Interface mutations in a minibinder designed against RutC

The starting design is a 63-residue minibinder that lays its first two helices against a mostly helical patch of the putative aminoacrylate peracid reductase RutC. All structures and binding effects here are model predictions, which experiments might not reproduce.

Target sequence: MSQRTLISSGSPFEKTAGYSRAVVDGEFVHVSGTTGYDYSTMKMPEDVGAQVVNALETIKGALAEAGCSLLDVVRARYYVTDRNNVETVFAILGEYFGDIRPAATMVICDLIKDEMKVEIEVTARTV

Starting design: GPNLSSGEIYDRLKEVLKERGVNMSPKEIVKMWRQLVELMENHGDPDEVDEAIMALLEERNKQ

The two are predicted to dock like this:
Amino acid sequence: MSQRTLISSGSPFEKTAGYSRAVVDGEFVHVSGTTGYDYSTMKMPEDVGAQVVNALETIKGALAEAGCSLLDVVRARYYVTDRNNVETVFAILGEYFGDIRPAATMVICDLIKDEMKVEIEVTARTV
Amino acid sequence: GPNLSSGEIYDRLKEVLKERGVNMSPKEIVKMWRQLVELMENHGDPDEVDEAIMALLEERNKQ
């Protein structure tokens, strides 16, 4: 039976809903949908750009615990609540992923709390 | 004070732009935010971040 490593970011939902920030399984790292909370303070900034930065920094931390980085991301999914925020989200994604260029999907949809404006899900492949 | 995270710096930049009525495109905001992150890596004092923002805005207006 292969070993799996469970990675936490301190979100209270992890325990409640039975999920991990990331799961390392074989050569893949599966990072759960991540919103714009700053998990050191448990605050959600109102600004969508700040939420994207927070989400990506949380994801970077989870990948680093798994021994990899954003350079290893092969798949990304972006969930955005408002079409008017897409340009801002794209600008920040370009800063983080502009040279990495994972396969990606973006959709407009509701999220589970009113303050959440963006959620980001990535899968990385380790060497 | 404690060092500001990259997200906190972004958030503060957006607040200052709103307070001062400055309109910038998303790409311009990201560029200024990156400059701020580099400037603040050794010093994350909130008062210093505001001074850095105002200095960059003043430099932008001269161009």
């Amino acid at each position: 039976m292969s070993q799996r490593t469970l990675i936490s970011s301190g979100s209270p939902f992890e325990k409640t809903a039975g999920y991990s920030r990331a799961v390392v399984d074989g050569e893949f790292v599966h990072v759960s949908g991540t919103t714009g909370y700053d998990y050191s303070t448990m605050k959600m900034p109102e600004d969508v750009g700040a939420q994207v930065v927070n989400a990506l920094e949380t994801i970077k931390g989870a990948l680093a615990e798994a021994g990899c980085s954003l350079l290893d991301v092969v798949r990304a999914r972006y969930y955005v609540t408002d079409r008017n925020n897409v340009e801002t989200v794209f600008a920040i994604l370009g800063e983080y992923f502009g040279d990495i260029r994972p396969a990606a999907t973006m959709v407009i949809c509701d999220l589970i709390k009113d303050e959440m404006k963006v959620e980001i899900e990535v899968t990385a492949r380790t060497v | 004070g404690p060092n500001l995270s990259s997200g906190e710096i972004y958030d503060r930049l957006k607040e200052v732009l709103k307070e001062r009525g400055v309109n910038m495109s998303p790409k311009e905001i990201v560029k200024m935010w990156r400059q701020l992150v580099e400037l603040m890596e050794n010093h994350g004092d909130p008062d210093e971040v505001d001074e850095a923002i105002m200095a960059l805005l003043e430099e932008r207006n001269k161009q």

On binder helix 1, Tyr10 rests against target Gly49, Ala50, Val53 and Ile92, Asp11 meets target Ala50, and Lys14 forms a salt bridge with target Asp47. On helix 2, Pro26 sits against target Glu87 and Thr88, Val30 against Ala91, Ile92 and Glu95, and Trp33 against Val53 and Tyr96, while Arg34 pairs with target Glu95. Each round mutates the best binder so far, called the reference.

In round 1, with Ser6 to Lys and Lys31 to Arg, predicted binding rises sharply. Ser6 only grazes target Val53 and Glu57, whereas the longer, positive Lys6 lies along Glu57 and forms a salt bridge, despite the nearby target Lys60. Position 31 has no consistent contact before or after, so the new bridge is the likelier cause, though it is not tested alone. Both mutations enter the reference.

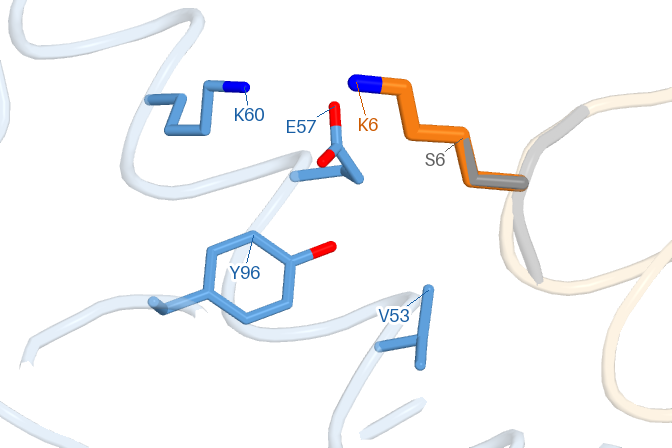
Ser6 to Lys, with the old side chain gray, the new one orange, and target Val53, Glu57, Lys60 and Tyr96 blue. Each close-up shows one of several predicted models, with close polar atoms joined by dashes; a bond that most other predictions lack is treated as absent in the text.

In round 2, Gly7 to Ala, Pro26 to Asp and Trp33 to Phe likely lose heavily to the reference on predicted binding. Ala7 settles against target Ala50, Val53 and Asn54, and Asp26 hydrogen bonds to target Thr88 while bringing its negative charge near Glu87. The smaller Phe33 keeps target Val53 but loses Tyr96, and binder Lys14 stops resting against target Asp47.

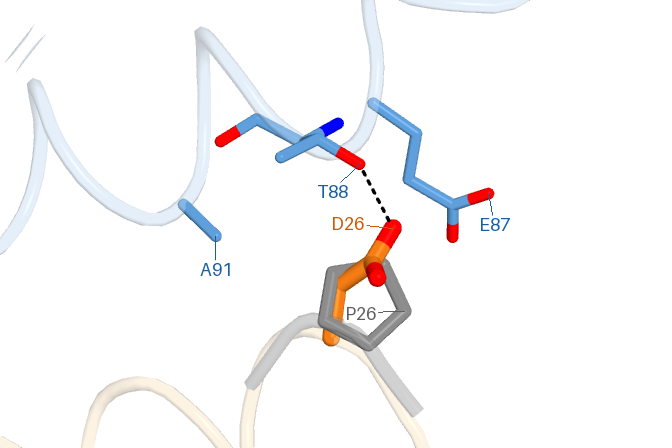
Pro26 to Asp beside target Glu87, Thr88 and Ala91.

Against the target, the round 3 variant, with just Pro26 to Asp and Trp33 to Phe, is predicted to perform far worse than the reference. The loss therefore does not require Ala7. Asp26 again bonds to target Thr88 and Phe33 again misses target Tyr96, suggesting that the broad tryptophan ring matters. New polar contacts elsewhere, including a salt bridge from binder Arg31 to target Glu95, do not compensate.

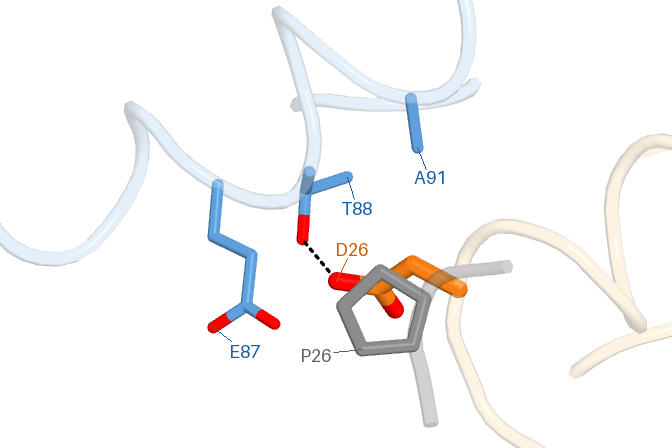
Pro26 to Asp, shown with target Glu87, Thr88 and Ala91.

The round 4 variant, Glu8 to Leu with Asp11 to Arg, shows greatly reduced binding in the prediction. It removes the like-charge pairing of Glu8 with target Asp38 and puts a long, positive residue where Asp11 meets target Ala50. The binder cannot be placed reliably, so contacts do not explain the loss.

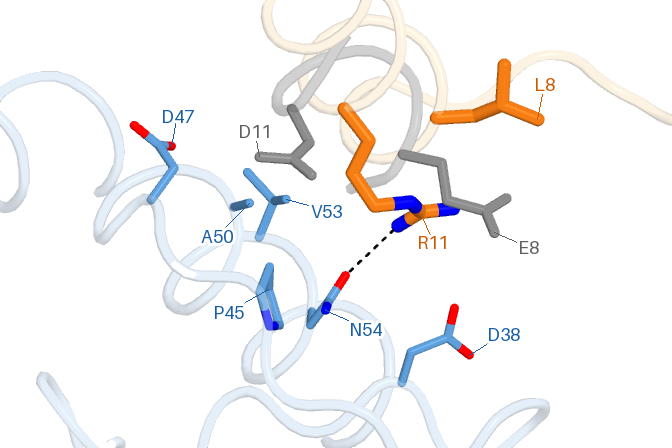
Asp11 to Arg and Glu8 to Leu near target Asp38, Asp47 and Ala50.

With Glu8 to Pro and Val30 to Ile included in round 5, the binder is expected to fall far short of the reference. No dependable binding arrangement emerges. Proline may disturb helix 1, and isoleucine may crowd target Ala91, Ile92 and Glu95, but the two effects cannot be separated.

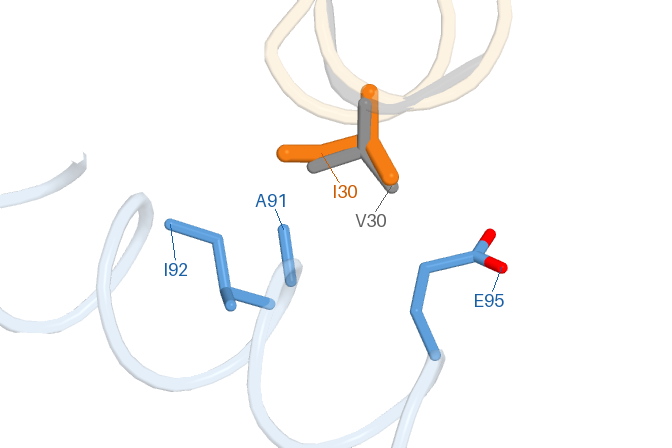
Val30 to Ile beside target Ala91, Ile92 and Glu95.

When round 6 makes Lys27 to Leu, Trp33 to Tyr and Arg34 to Lys, predicted binding drops steeply. Position 27 still only brushes target Ala91, and Lys34 preserves the salt bridge to target Glu95. The clearest change is at Tyr33, which hydrogen bonds to target Tyr96 instead of packing against it, plausibly a poor exchange for tryptophan's larger surface.

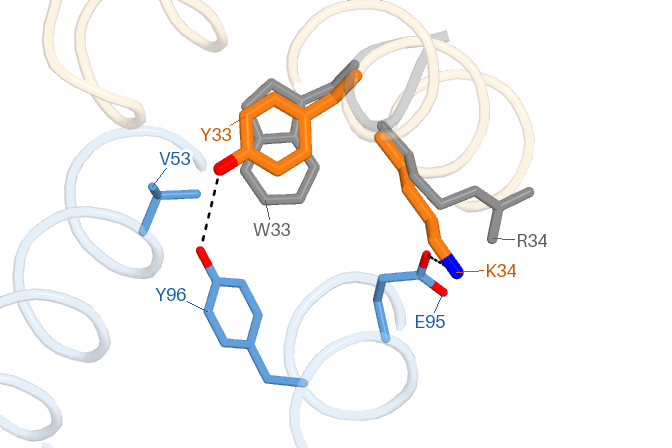
Trp33 to Tyr and Arg34 to Lys with target Val53, Glu95 and Tyr96.

In round 7, Gly7 to Ala, Lys27 to Val and Val30 to Ala likely beat the reference on predicted binding. The Ala7 methyl group turns a glancing contact into packing against target Ala50 and Val53. Ala30 keeps target Ala91 and Ile92 but releases Glu95, and Val27 remains peripheral. Some packing is lost, between binder Tyr10, Asp11 and Lys14 and target Val53, Ala50 and Asp47, respectively. Small, helix-favoring alanines may let the helices fit together better, although no mutation is isolated. All three are carried forward.

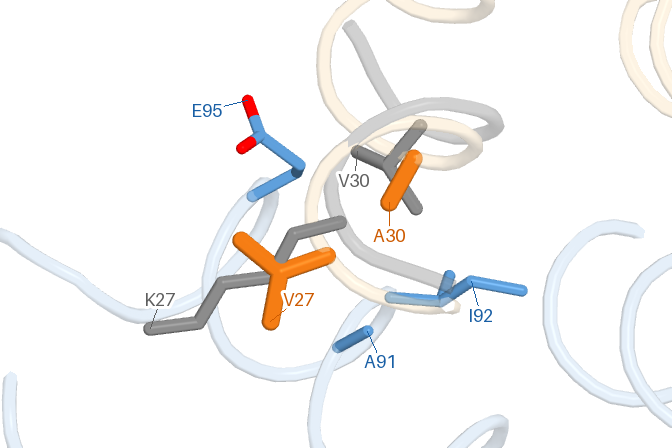
Val30 to Ala and Lys27 to Val with target Ala91, Ile92 and Glu95.

The round 8 variant, Asp11 to Tyr with Ala30 to Trp, is computed to perform much worse against the target than the reference. Its position on RutC is uncertain. Ala30 already sits against target Ala91 and Ile92, so tryptophan probably lacks room, though Tyr11 may also contribute.

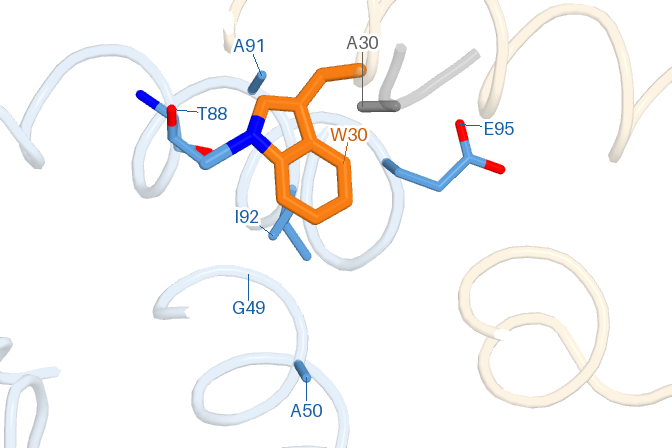
Ala30 to Trp among target Thr88, Ala91, Ile92 and Glu95.

In round 9, the variant with Ala7 to Lys and Ala30 to Leu shows much weaker modelled binding. No reliable complex is obtained. Both alanines face directly onto target helices, so longer side chains may hold the surfaces apart.

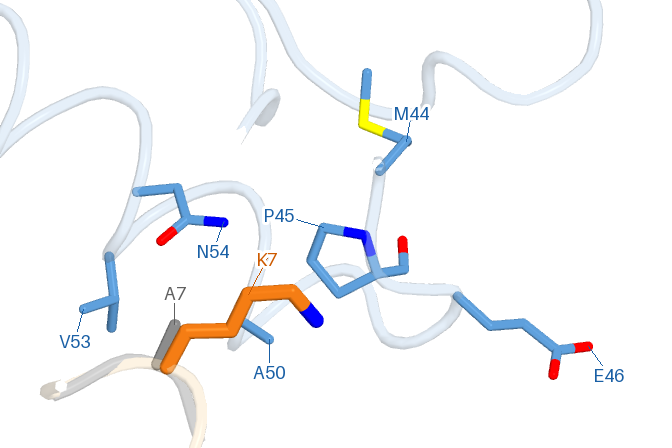
Ala7 to Lys, with the variant laid onto the earlier design's pose, near target Glu46, Ala50, Val53 and Asn54.

Carrying Ala7 to Thr, Asp11 to Phe and Arg34 to Tyr, the round 10 binder is expected to trail the reference by a wide margin. Tyrosine cannot reproduce the salt bridge from Arg34 to target Glu95, and branched threonine may fit poorly against target Ala50 and Val53. Without a trustworthy placement, the cause remains open.

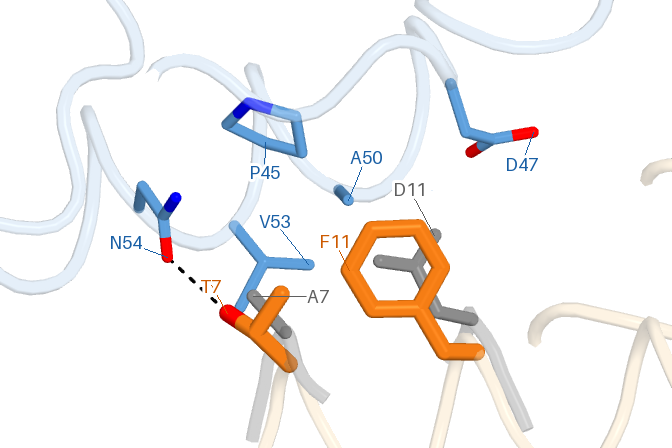
Ala7 to Thr and Asp11 to Phe near target Asp47, Ala50 and Val53.

With Lys6 to His and Ala30 to Ser in round 11, predicted binding goes down substantially. His6 still touches target Glu57, but a hydrogen bond replaces the salt bridge. Ser30 keeps target Ala91 and loses Ile92, consistent with a hydroxyl being ill suited to that nonpolar spot. Either change could account for the decline.

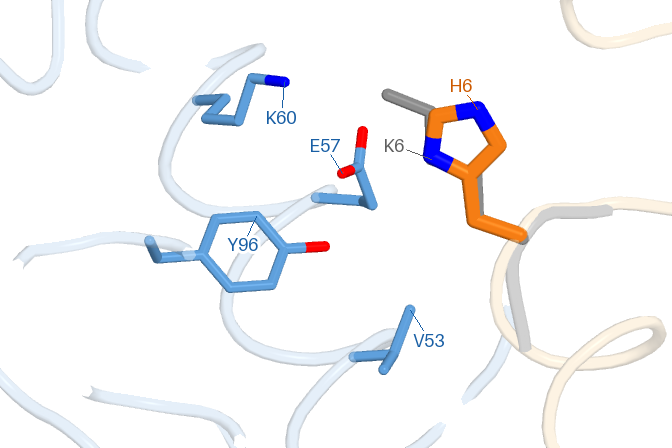
Lys6 to His beside target Val53, Glu57, Lys60 and Tyr96.

Against the reference, Lys6 to Ala and Arg34 to His in round 12 likely lose on computed binding. Ala6 cannot reach target Glu57 and only skims Val53, while His34 holds target Glu95 through a hydrogen bond instead of a salt bridge. Giving up charge pairing at both glutamates is a plausible cause.

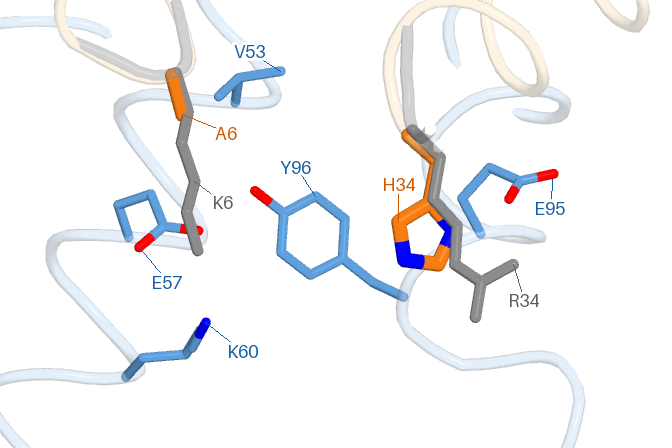
Lys6 to Ala and Arg34 to His with target Val53, Glu57 and Glu95.

The round 13 variant, with Lys6 to Arg, Pro26 to Phe and Arg31 to Ser, is predicted to perform far below the reference. Arg6 retains the bridge to target Glu57, Phe26 touches target Thr88 as well as Glu87, and position 31 stays marginal beside target Glu95. These contacts offer no clear reason for so large a loss.

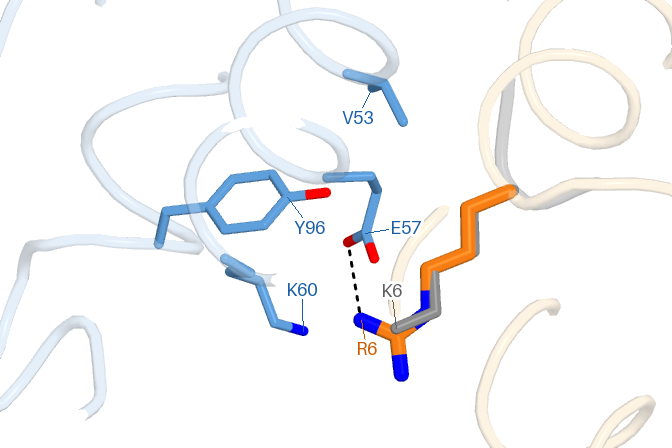
Lys6 to Arg beside target Val53, Glu57, Lys60 and Tyr96.

In round 14, the variant with Lys14 to Gln and Pro26 to Ala shows reduced predicted binding. Neutral Gln14 trades the salt bridge with target Asp47 for a hydrogen bond, while Ala26 meets target Glu87 as proline does. The lost charge pair may be responsible, although losing proline's rigidity could also matter.

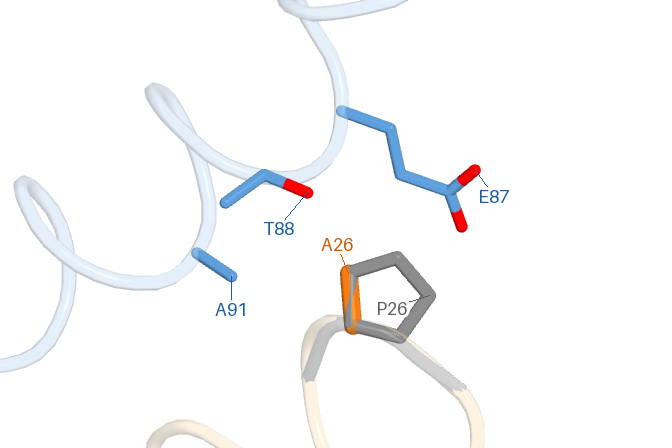
Pro26 to Ala beside target Glu87, Thr88 and Ala91.

With Asp11 to Val and Glu38 to Asp included in round 15, the binder is expected to outbind the reference. Like the aspartate, Val11 only lightly touches target Asp47 and Ala50, and binder position 38 has no regular contact in either form. Binder Tyr10 shifts its packing from target Ala50 to Asp47. Removing a negative charge near Asp47 may help, but neither mutation is tested alone. Both join the reference.

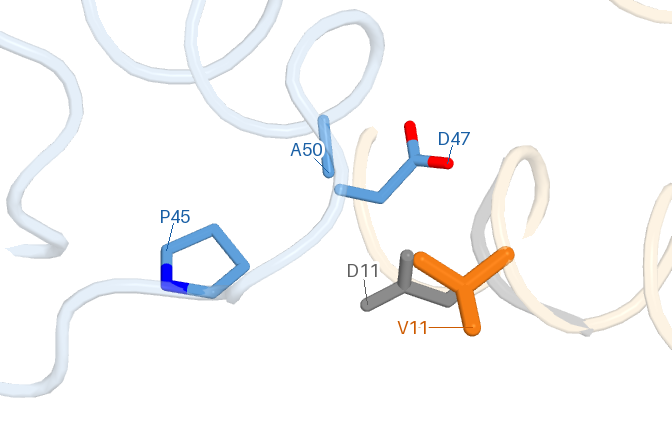
Asp11 to Val near target Pro45, Asp47 and Ala50.

When round 16 makes Arg20 to Glu, Pro26 to Asp and Glu28 to Asp, predicted binding stays about the same, and the reference is retained. Positions 20 and 28 do not steadily engage the target. Asp26 hydrogen bonds to the side chain and backbone of target Thr88, perhaps offsetting repulsion from Glu87. Its tolerance here points to Phe33 as the main liability in rounds 2 and 3, although the surrounding sequence differs.

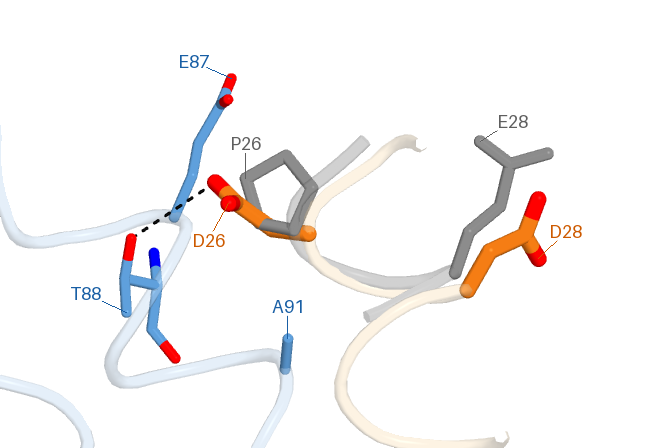
Pro26 to Asp and Glu28 to Asp with target Glu87, Thr88 and Ala91.

In round 17, Ala7 to Phe, Ala30 to Thr and Arg34 to Leu likely lose badly to the reference on predicted binding. The variant has no well-defined placement. Enlarging both closely packed alanines may obstruct the fit, and leucine offers no positive charge to target Glu95.

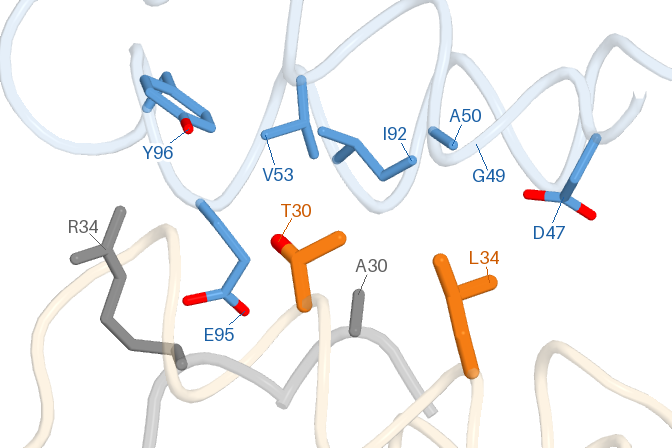
Ala30 to Thr and Arg34 to Leu near target Ile92, Glu95 and Tyr96.

The best design overall is the round 15 reference, which has a confidently modelled interface and is predicted to bind far better than the start. It carries Ser6 to Lys, Gly7 to Ala, Asp11 to Val, Lys27 to Val, Val30 to Ala, Lys31 to Arg and Glu38 to Asp.

Final design: GPNLSKAEIYVRLKEVLKERGVNMSPVEIARMWRQLVDLMENHGDPDEVDEAIMALLEERNKQ

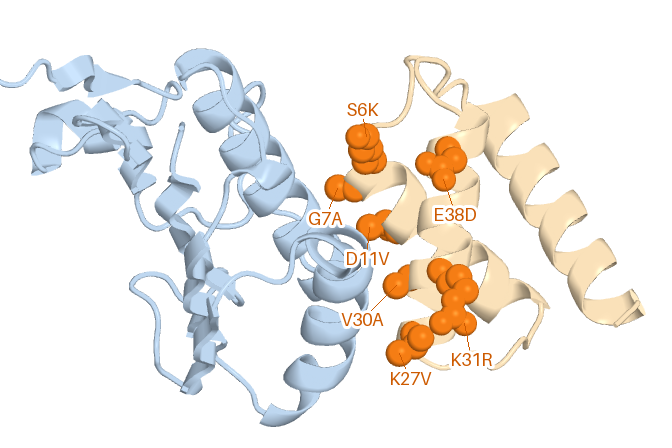
The final complex, with the target pale blue, the binder pale orange, and side chains that differ from the start as orange spheres.

For this RutC surface, the predictions favor a close-fitting nonpolar center built from small and aromatic side chains. Binder Ala7 fits against target Ala50 and Val53, and binder Ala30 against target Ala91 and Ile92. Binder Tyr10, never varied, covers target Asp47, Gly49 and Ile92, while binder Trp33 spans target Val53 and Tyr96. Around this center they favor positive residues facing the target's acids, with Lys6 at Glu57, Lys14 at Asp47 and Arg34 at Glu95, although Arg34 shows only packing in the final model. Valine suits binder position 11, and position 26 accepts proline or aspartate.

The predictions disfavor variants with bulky or polar residues at binder positions 7 and 30, large residues at 11, smaller rings at 33, or no positive charge at 6, 14 or 34. Because every round combines mutations, these preferences are inferred from patterns across variants.